# Editing a minibinder against FMN reductase

A tryptophan in a loop is the landmark of this site on an alphaproteobacterial FMN reductase. Around it lie prolines, aliphatic side chains and accessible backbone, with an arginine on a neighbouring helix. A 68-residue minibinder covers this surface with one helix and a sheet.

Target sequence: MRSIVALGGTPRPGSSTEKILEICCRAAAAEGAAITRFDGAYMSALPYYRGPGHNDQAGAEMVAAVRDADGLIIASPGYHGSISGLVKNALDYFEDLSTDARPYFHGRPVGLIATAFGHQAAMSTLLTLRSITHALRGWPTPIGAAIRTTPETFDDLGEILDVGARMQLELVGKQVVGAAGILS

Starting binder: MELTIKELFKFLIENDYDLIDYYQEYVKNEKGGLDLVAVNIFEDPDGKKIRVLHNVDKDTLTIEDAND

In silico complex, binder last:
Amino acid sequence: MRSIVALGGTPRPGSSTEKILEICCRAAAAEGAAITRFDGAYMSALPYYRGPGHNDQAGAEMVAAVRDADGLIIASPGYHGSISGLVKNALDYFEDLSTDARPYFHGRPVGLIATAFGHQAAMSTLLTLRSITHALRGWPTPIGAAIRTTPETFDDLGEILDVGARMQLELVGKQVVGAAGILS
Amino acid sequence: MELTIKELFKFLIENDYDLIDYYQEYVKNEKGGLDLVAVNIFEDPDGKKIRVLHNVDKDTLTIEDAND
């Protein structure tokens, strides 16, 4: 069974980012993956990253989960042309993996999801996530999901109405699981 | 050539490809509609470039030469 860590959210519970990450995670789980999730509430409790050995065990659960993971899924809203500060701070914690046999995200496919109210903003955010993932030596899946979100994007049950957007999110999850373990 | 994601990643790793660009575009399909294609550009240590095309609507992965 492949172990996938999913990271994404905002300080507000039930965000569009968390709903979209859930769709991707369900597709990964349908492919047989075990999902460990770190949401906006978890990331909101993380202090600003101060470097290896300087964070008093903050984030240790998340770092250990990624150390043991076969792949990742990362979702962020687009804020001011980039990912959120919340998500960026969480990603900085993976400097704790710098001296591992598989440093950072090495050997792990990474599914990437960006949300914004405009398509250009969602795409810009996705490209930033891909750049960060590359710097952390992760392998972005061939599809990344840049999802425009509006008040009409989700139904009352939190399901996405746009068939094309749902297909992209599901393919991200499927690709992460399909590529998991090839590099280990 | 068309390949699986496992075949793609194995090929990229074995040849030391590095990801250098990403974009998405719509392309005409055989039925007069548009397919979404995710394009990834990779470069090996010798400067050889390839384009990896994921046709999202067909769910296919292909590689083509990106050198001119």

Every structure and outcome here is computed, and none is measured. Each mutant is built on the best design so far, the reference, and compared with it. Edits are always in the binder, while residues numbered above 100 belong to the target.

## Mutant 1

Given isoleucine in place of Ala38, the model expects diminished binding. Either side chain on strand 2 rests against the target's Ile143, but binder Val56 now loses Ile143, His54 loses Pro142, and Gln24 loses its hydrogen bond to Gly144. Despite new contacts elsewhere, the extra bulk probably unseats the sheet.

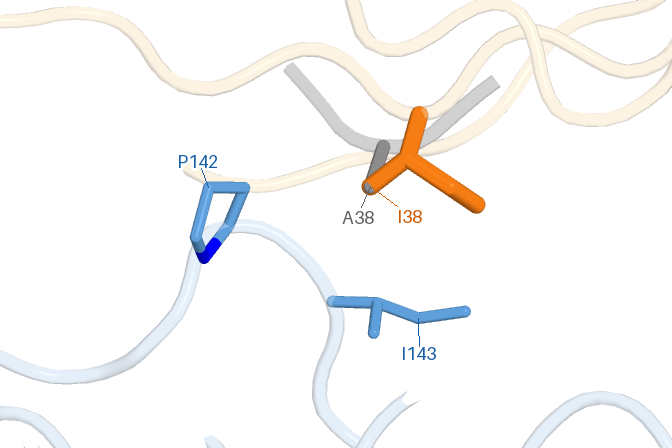
Isoleucine in place of Ala38, with the old side chain gray, the new one orange, and target Pro142 and Ile143 blue. In every panel, a dashed line is a polar contact in that particular model; some don't hold up in repeat predictions, and the text doesn't count them.

## Mutant 2

Together, arginine in place of Lys6, glutamine in place of Tyr22 and methionine in place of Gln24 greatly weaken the predicted interaction. The binder can no longer be placed reliably. In the reference, Tyr22 on strand 1 lies against Leu126, Leu127 and Arg130 and hydrogen-bonds to the Gly144 backbone. Losing that ring is a plausible cause, though not isolated here.

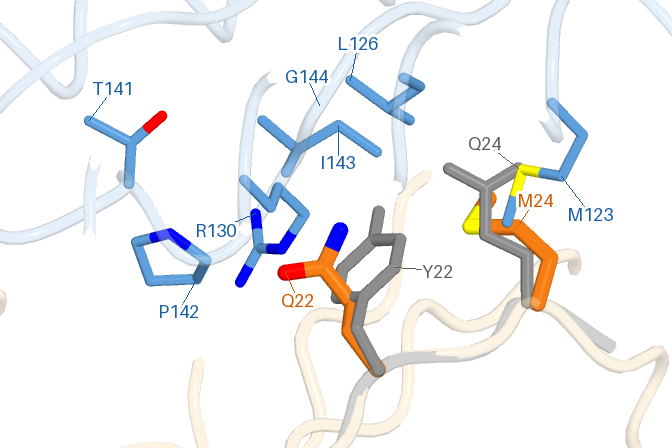
Glutamine in place of Tyr22 and methionine in place of Gln24, overlaid on the reference pose near target Met123, Leu126, Arg130 and Gly144.

## Mutant 3

Arginine in place of Gln24, aspartate in place of Asn40 and tyrosine in place of His54 appear to leave predicted binding about the same. Arg24 adds a hydrogen bond to Gln168, and Asp40 forms a salt bridge with Arg130. However, position 40 loses its bond to the Pro142 backbone and position 54 its bond to Gln175, so gains and losses may cancel.

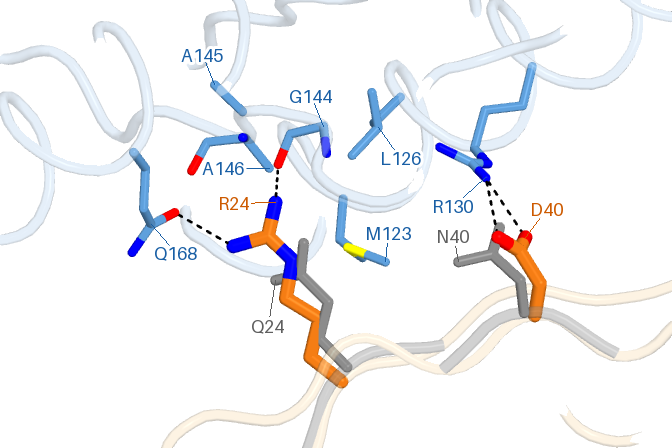
Arginine in place of Gln24 and aspartate in place of Asn40, with target Met123, Arg130, Gly144 and Gln168.

## Mutant 4

With serine in place of Asn40, the model expects weaker binding. From strand 2, asparagine hydrogen-bonds to both Arg130 and the Pro142 backbone. Serine only grazes them and is presumably too short to bridge the pair.

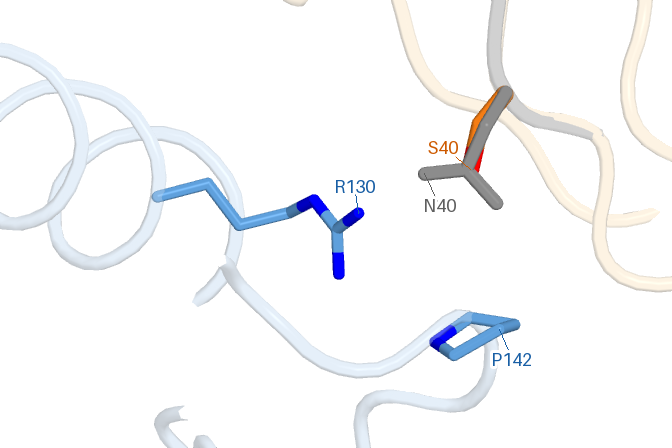
Serine in place of Asn40, beside target Arg130 and Pro142.

## Mutant 5

The thing to know about valine in place of Ile5 is that it strengthens the predicted interaction. This helix position keeps Pro142, Gln175 and Ala179 and gives up Gly178. A smaller branched side chain may sit more comfortably, but the contacts don't explain the gain. Val5 enters the reference.

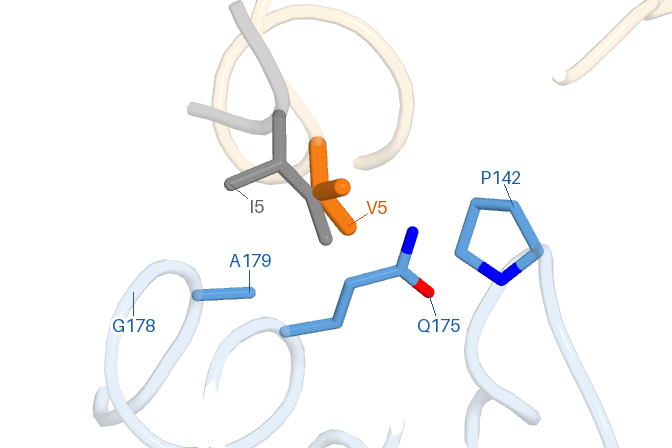
Valine in place of Ile5, among target Pro142, Gln175, Gly178 and Ala179.

## Mutant 6

Histidine in place of Gln24 appears to impair modelled binding. On strand 1, both residues touch Met123 and hydrogen-bond to the Gly144 backbone, so the contacts offer no reason for the drop.

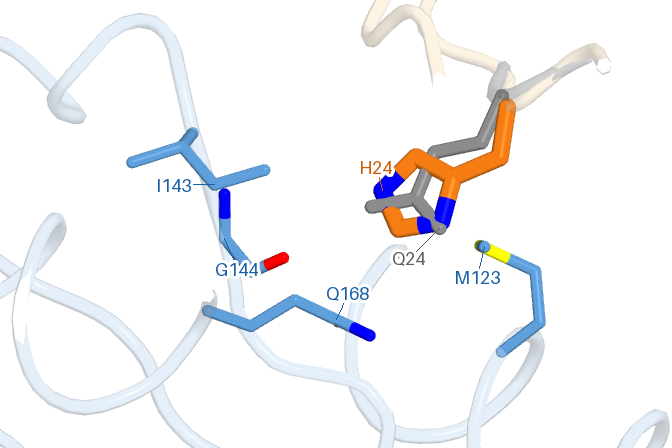
Histidine in place of Gln24, near target Met123 and Gly144.

## Mutant 7

Given isoleucine in place of Val5, valine in place of Ile13 and glutamine in place of Tyr22, the model expects far weaker binding. No dependable pose emerges. The edits undo the gain at position 5, shorten a helix residue that touches Trp139 and remove the tyrosine ring, and any of these could contribute.

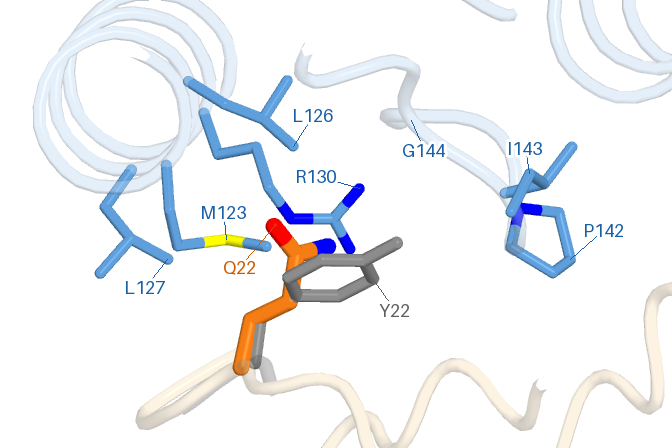
Glutamine in place of Tyr22, overlaid on the reference pose near target Leu126, Leu127, Arg130 and Gly144.

## Mutant 8

Methionine in place of Phe9 weakens the computed interaction. From the helix, the phenyl ring reaches Pro109, Trp139, Pro142, Ala179 and Ile182. Methionine lets go of Pro142 and Ala179, and binder Val5 also loses Ala179. In this background, the flexible chain seems to fill the hydrophobic patch less completely.

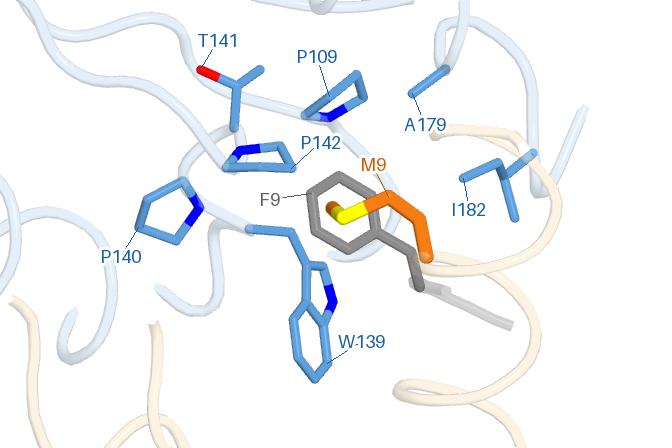
Methionine in place of Phe9, among target Pro109, Trp139, Pro142, Ala179 and Ile182.

## Mutant 9

Arginine in place of Lys6 with phenylalanine in place of His54 appears to improve predicted binding. Arg6 still sits near the like charge of the target's Arg2, but its guanidinium is well suited to the new hydrogen bonds with the Gly178 and Ala180 backbone. On strand 3, Phe54 keeps Ile143 and trades Pro142 and a bond to Gln175 for hydrophobic contact with Leu171. Either edit could be responsible, and both join the reference.

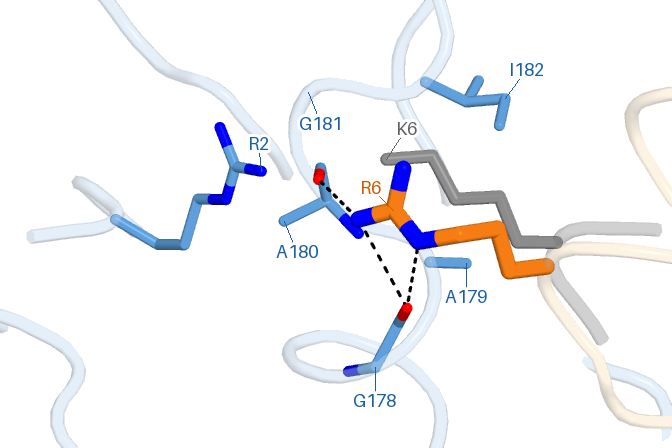
Arginine in place of Lys6, with target Arg2, Gly178, Ala180 and Ile182.

## Mutant 10

With phenylalanine in place of Asp57, the model expects essentially unaltered binding. The ring settles against Met167, which the aspartate only brushes. This loop contact may be too peripheral to matter, and the edit is not kept.

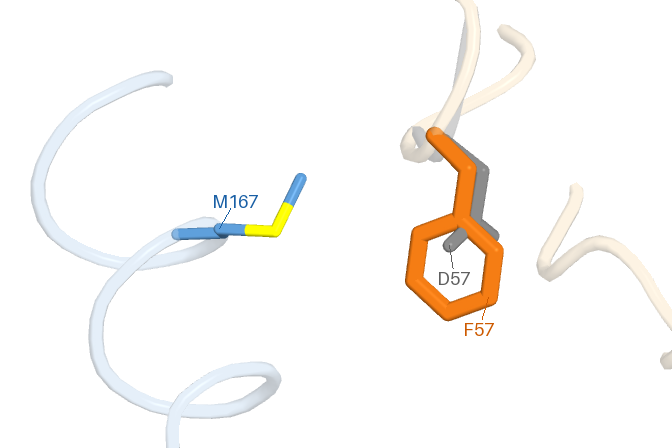
Phenylalanine in place of Asp57, beside target Met167.

## Mutant 11

Proline in place of Phe9 with glutamine in place of Tyr22 severely weakens the predicted interaction. The model finds no convincing placement. Helix and sheet each lose a well-connected aromatic ring, and proline may also distort the helix, so the damage cannot be apportioned.

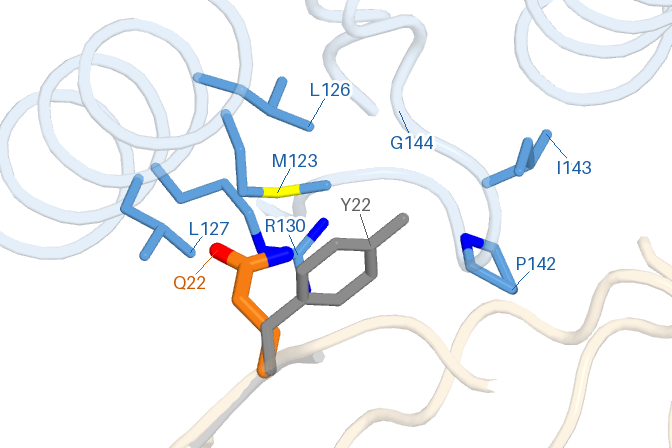
Glutamine in place of Tyr22, superposed on the reference pose beside target Leu126, Leu127, Arg130 and Gly144.

## Mutant 12

Glutamate in place of Ile41 appears to have little effect on modelled binding. Neither side chain at this strand 2 position makes lasting contact with the target, which probably explains why a charge is tolerated. The reference keeps isoleucine.

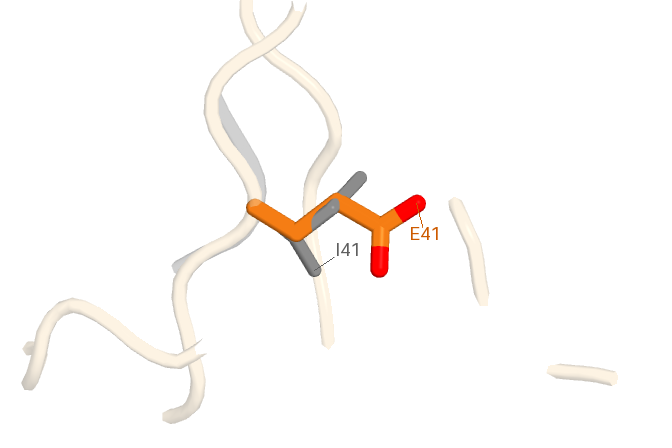
Glutamate in place of Ile41, with no target residue near enough to draw.

## Mutant 13

Given methionine in place of Phe9, glutamate in place of Leu19 and histidine in place of Gln24, the model expects improved binding. Where Leu19 on strand 1 touches Pro140, Glu19 forms a salt bridge with Arg130 and a hydrogen bond to His134. Met9 shifts toward Gly107 and Arg108, while binder Val5 and Leu8 gain Trp139 and Ile13 loses it. His24 keeps the glutamine's contacts.

Met9 and His24 each did worse alone, which points to the glutamate's charge pairing, although the edits may depend on one another. All three pass into the reference.

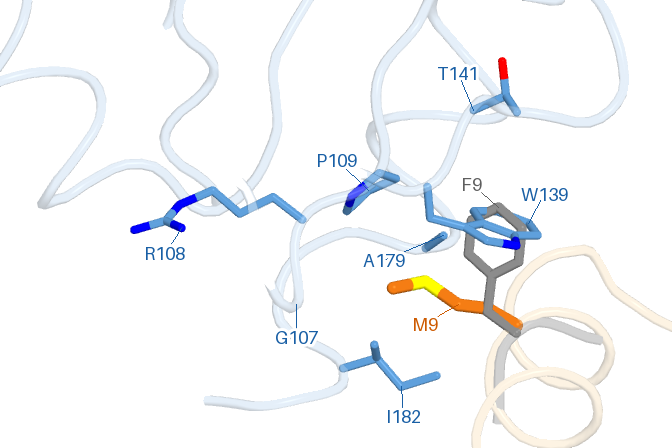
Methionine in place of Phe9, with target Gly107, Arg108, Pro109, Trp139 and Ile182.

## Mutant 14

Leucine in place of Ile13, phenylalanine in place of Leu36 and phenylalanine in place of Asp57 leave the predicted interaction much as it is. Position 13 loses Leu183, position 36 stays against Gln168, and Phe57 picks up Met167. These may be minor or offsetting changes, and none is retained.

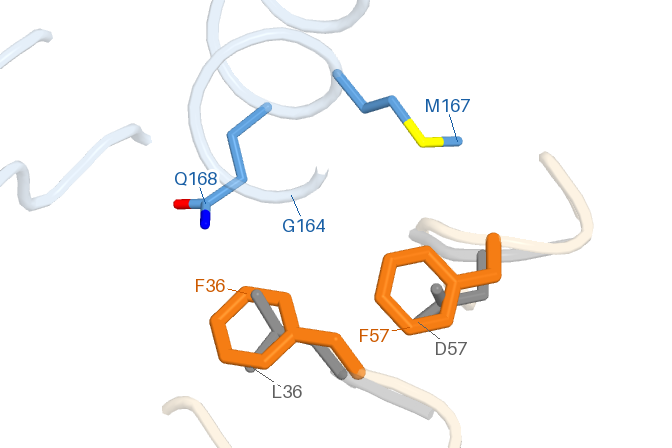
Phenylalanines in place of Leu36 and Asp57, near target Gly164, Met167 and Gln168.

## Mutant 15

Phenylalanine in place of Leu36 with glutamate in place of Ile41 appears to make no real difference to computed binding. On strand 2, the ring meets Gln168 just as leucine does, and Glu41 finds no partner. The added bulk seems to buy nothing, and the reference stands.

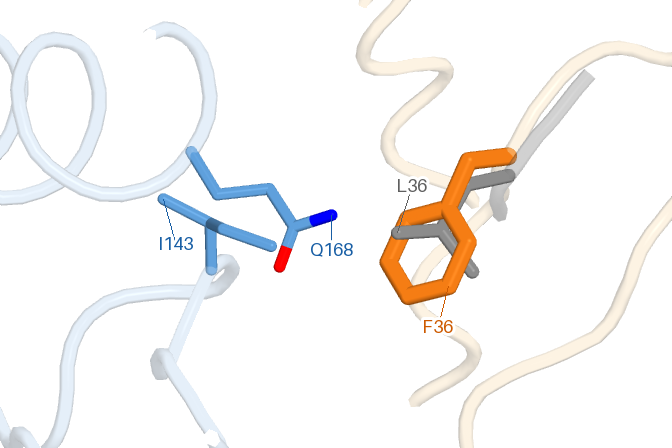
Phenylalanine in place of Leu36, with target Ile143 and Gln168.

## Mutant 16

With histidine in place of Asn15, the model expects about the same binding. Neither residue at this helix position steadily engages the target, and the asparagine stays.

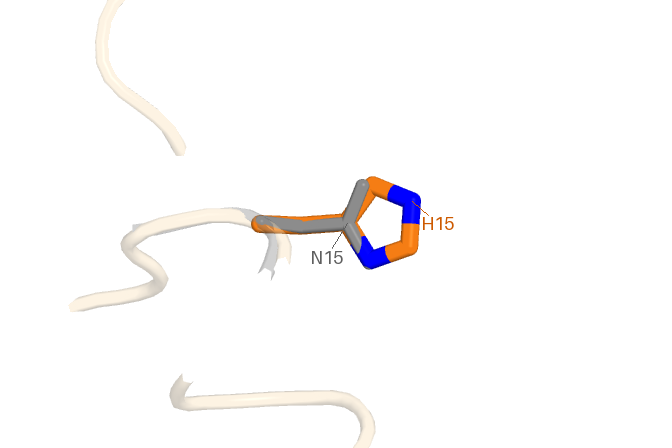
Histidine in place of Asn15, with no target residue close enough to show.

## Mutant 17

The thing to know about asparagine in place of Tyr22 is that it sharply weakens the predicted interaction. Asparagine still touches Leu127 and Arg130, but the hydrogen bonds to the Pro142 and Gly144 backbone disappear, as does binder His24's bond to Gly144. Tyrosine probably supplies both a broad packing face and the reach to deliver a hydroxyl to that backbone. This would also fit the mutants carrying glutamine here.

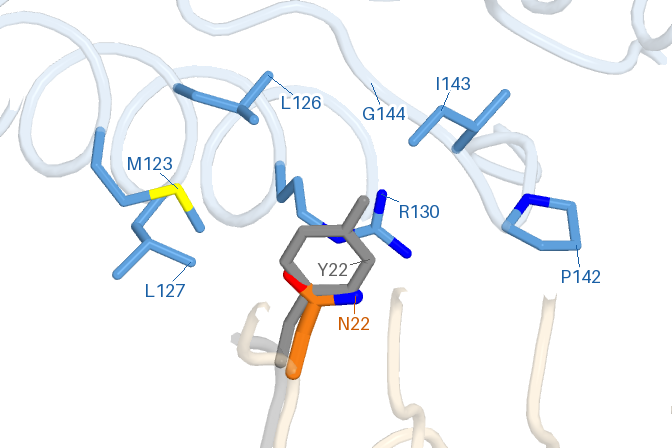
Asparagine in place of Tyr22, among target Leu127, Arg130, Pro142 and Gly144.

## Mutant 18

Phenylalanine in place of Met9 with leucine in place of Glu19 appears to impair predicted binding. Phe9 recovers Pro142 and Ala179, but binder Val5 and Leu8 lose Trp139. Leu19 lies against Arg130 and His134 yet can form neither the salt bridge nor the hydrogen bond. This supports Met9 and Glu19 as a pair without separating them.

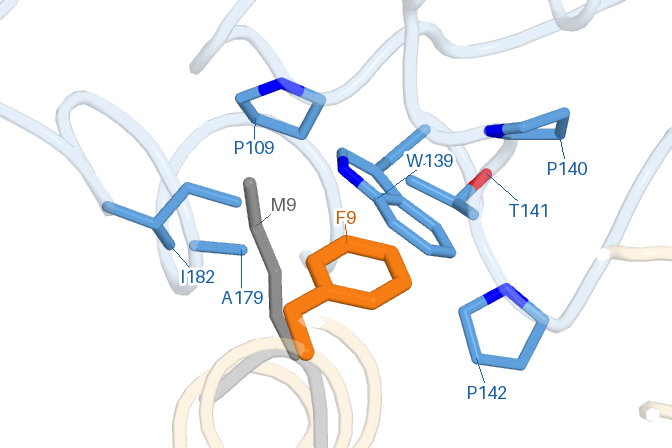
Phenylalanine in place of Met9, among target Pro109, Trp139, Pro142, Ala179 and Ile182.

## What this target wants

The best design is mutant 13, predicted to bind far better than the start, with a confidently modelled interface. It carries Val5, Arg6, Met9, Glu19, His24 and Phe54.

Final binder: MELTVRELMKFLIENDYDEIDYYHEYVKNEKGGLDLVAVNIFEDPDGKKIRVLFNVDKDTLTIEDAND

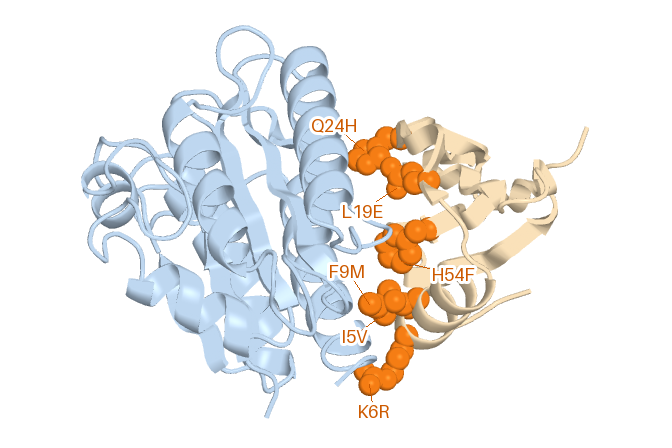
The whole final complex, with the target pale blue, the binder pale orange and side chains that differ from the start as orange spheres.

On the binder's sheet, the predictions most clearly favor tyrosine at 22, lying against Leu127 and Arg130 while bonding to the target backbone. Around Arg130 they favor polar partners with enough reach: asparagine at 40 and, alongside Met9, glutamate at 19.

On the helix, they favor hydrophobic residues at 5, 8, 9 and 12 gathered around Trp139, with valine preferred to isoleucine at 5. Arginine at 6, bonding to the Gly178 and Ala180 backbone, is favored jointly with phenylalanine at 54 against Ile143 and Leu171.

The predictions disfavor a shorter amide at 22, serine at 40 and isoleucine's bulk at 38. Met9 and His24 are supported only in combination with Glu19, and the edits tried at 15, 36, 41 and 57 offer no expected gain.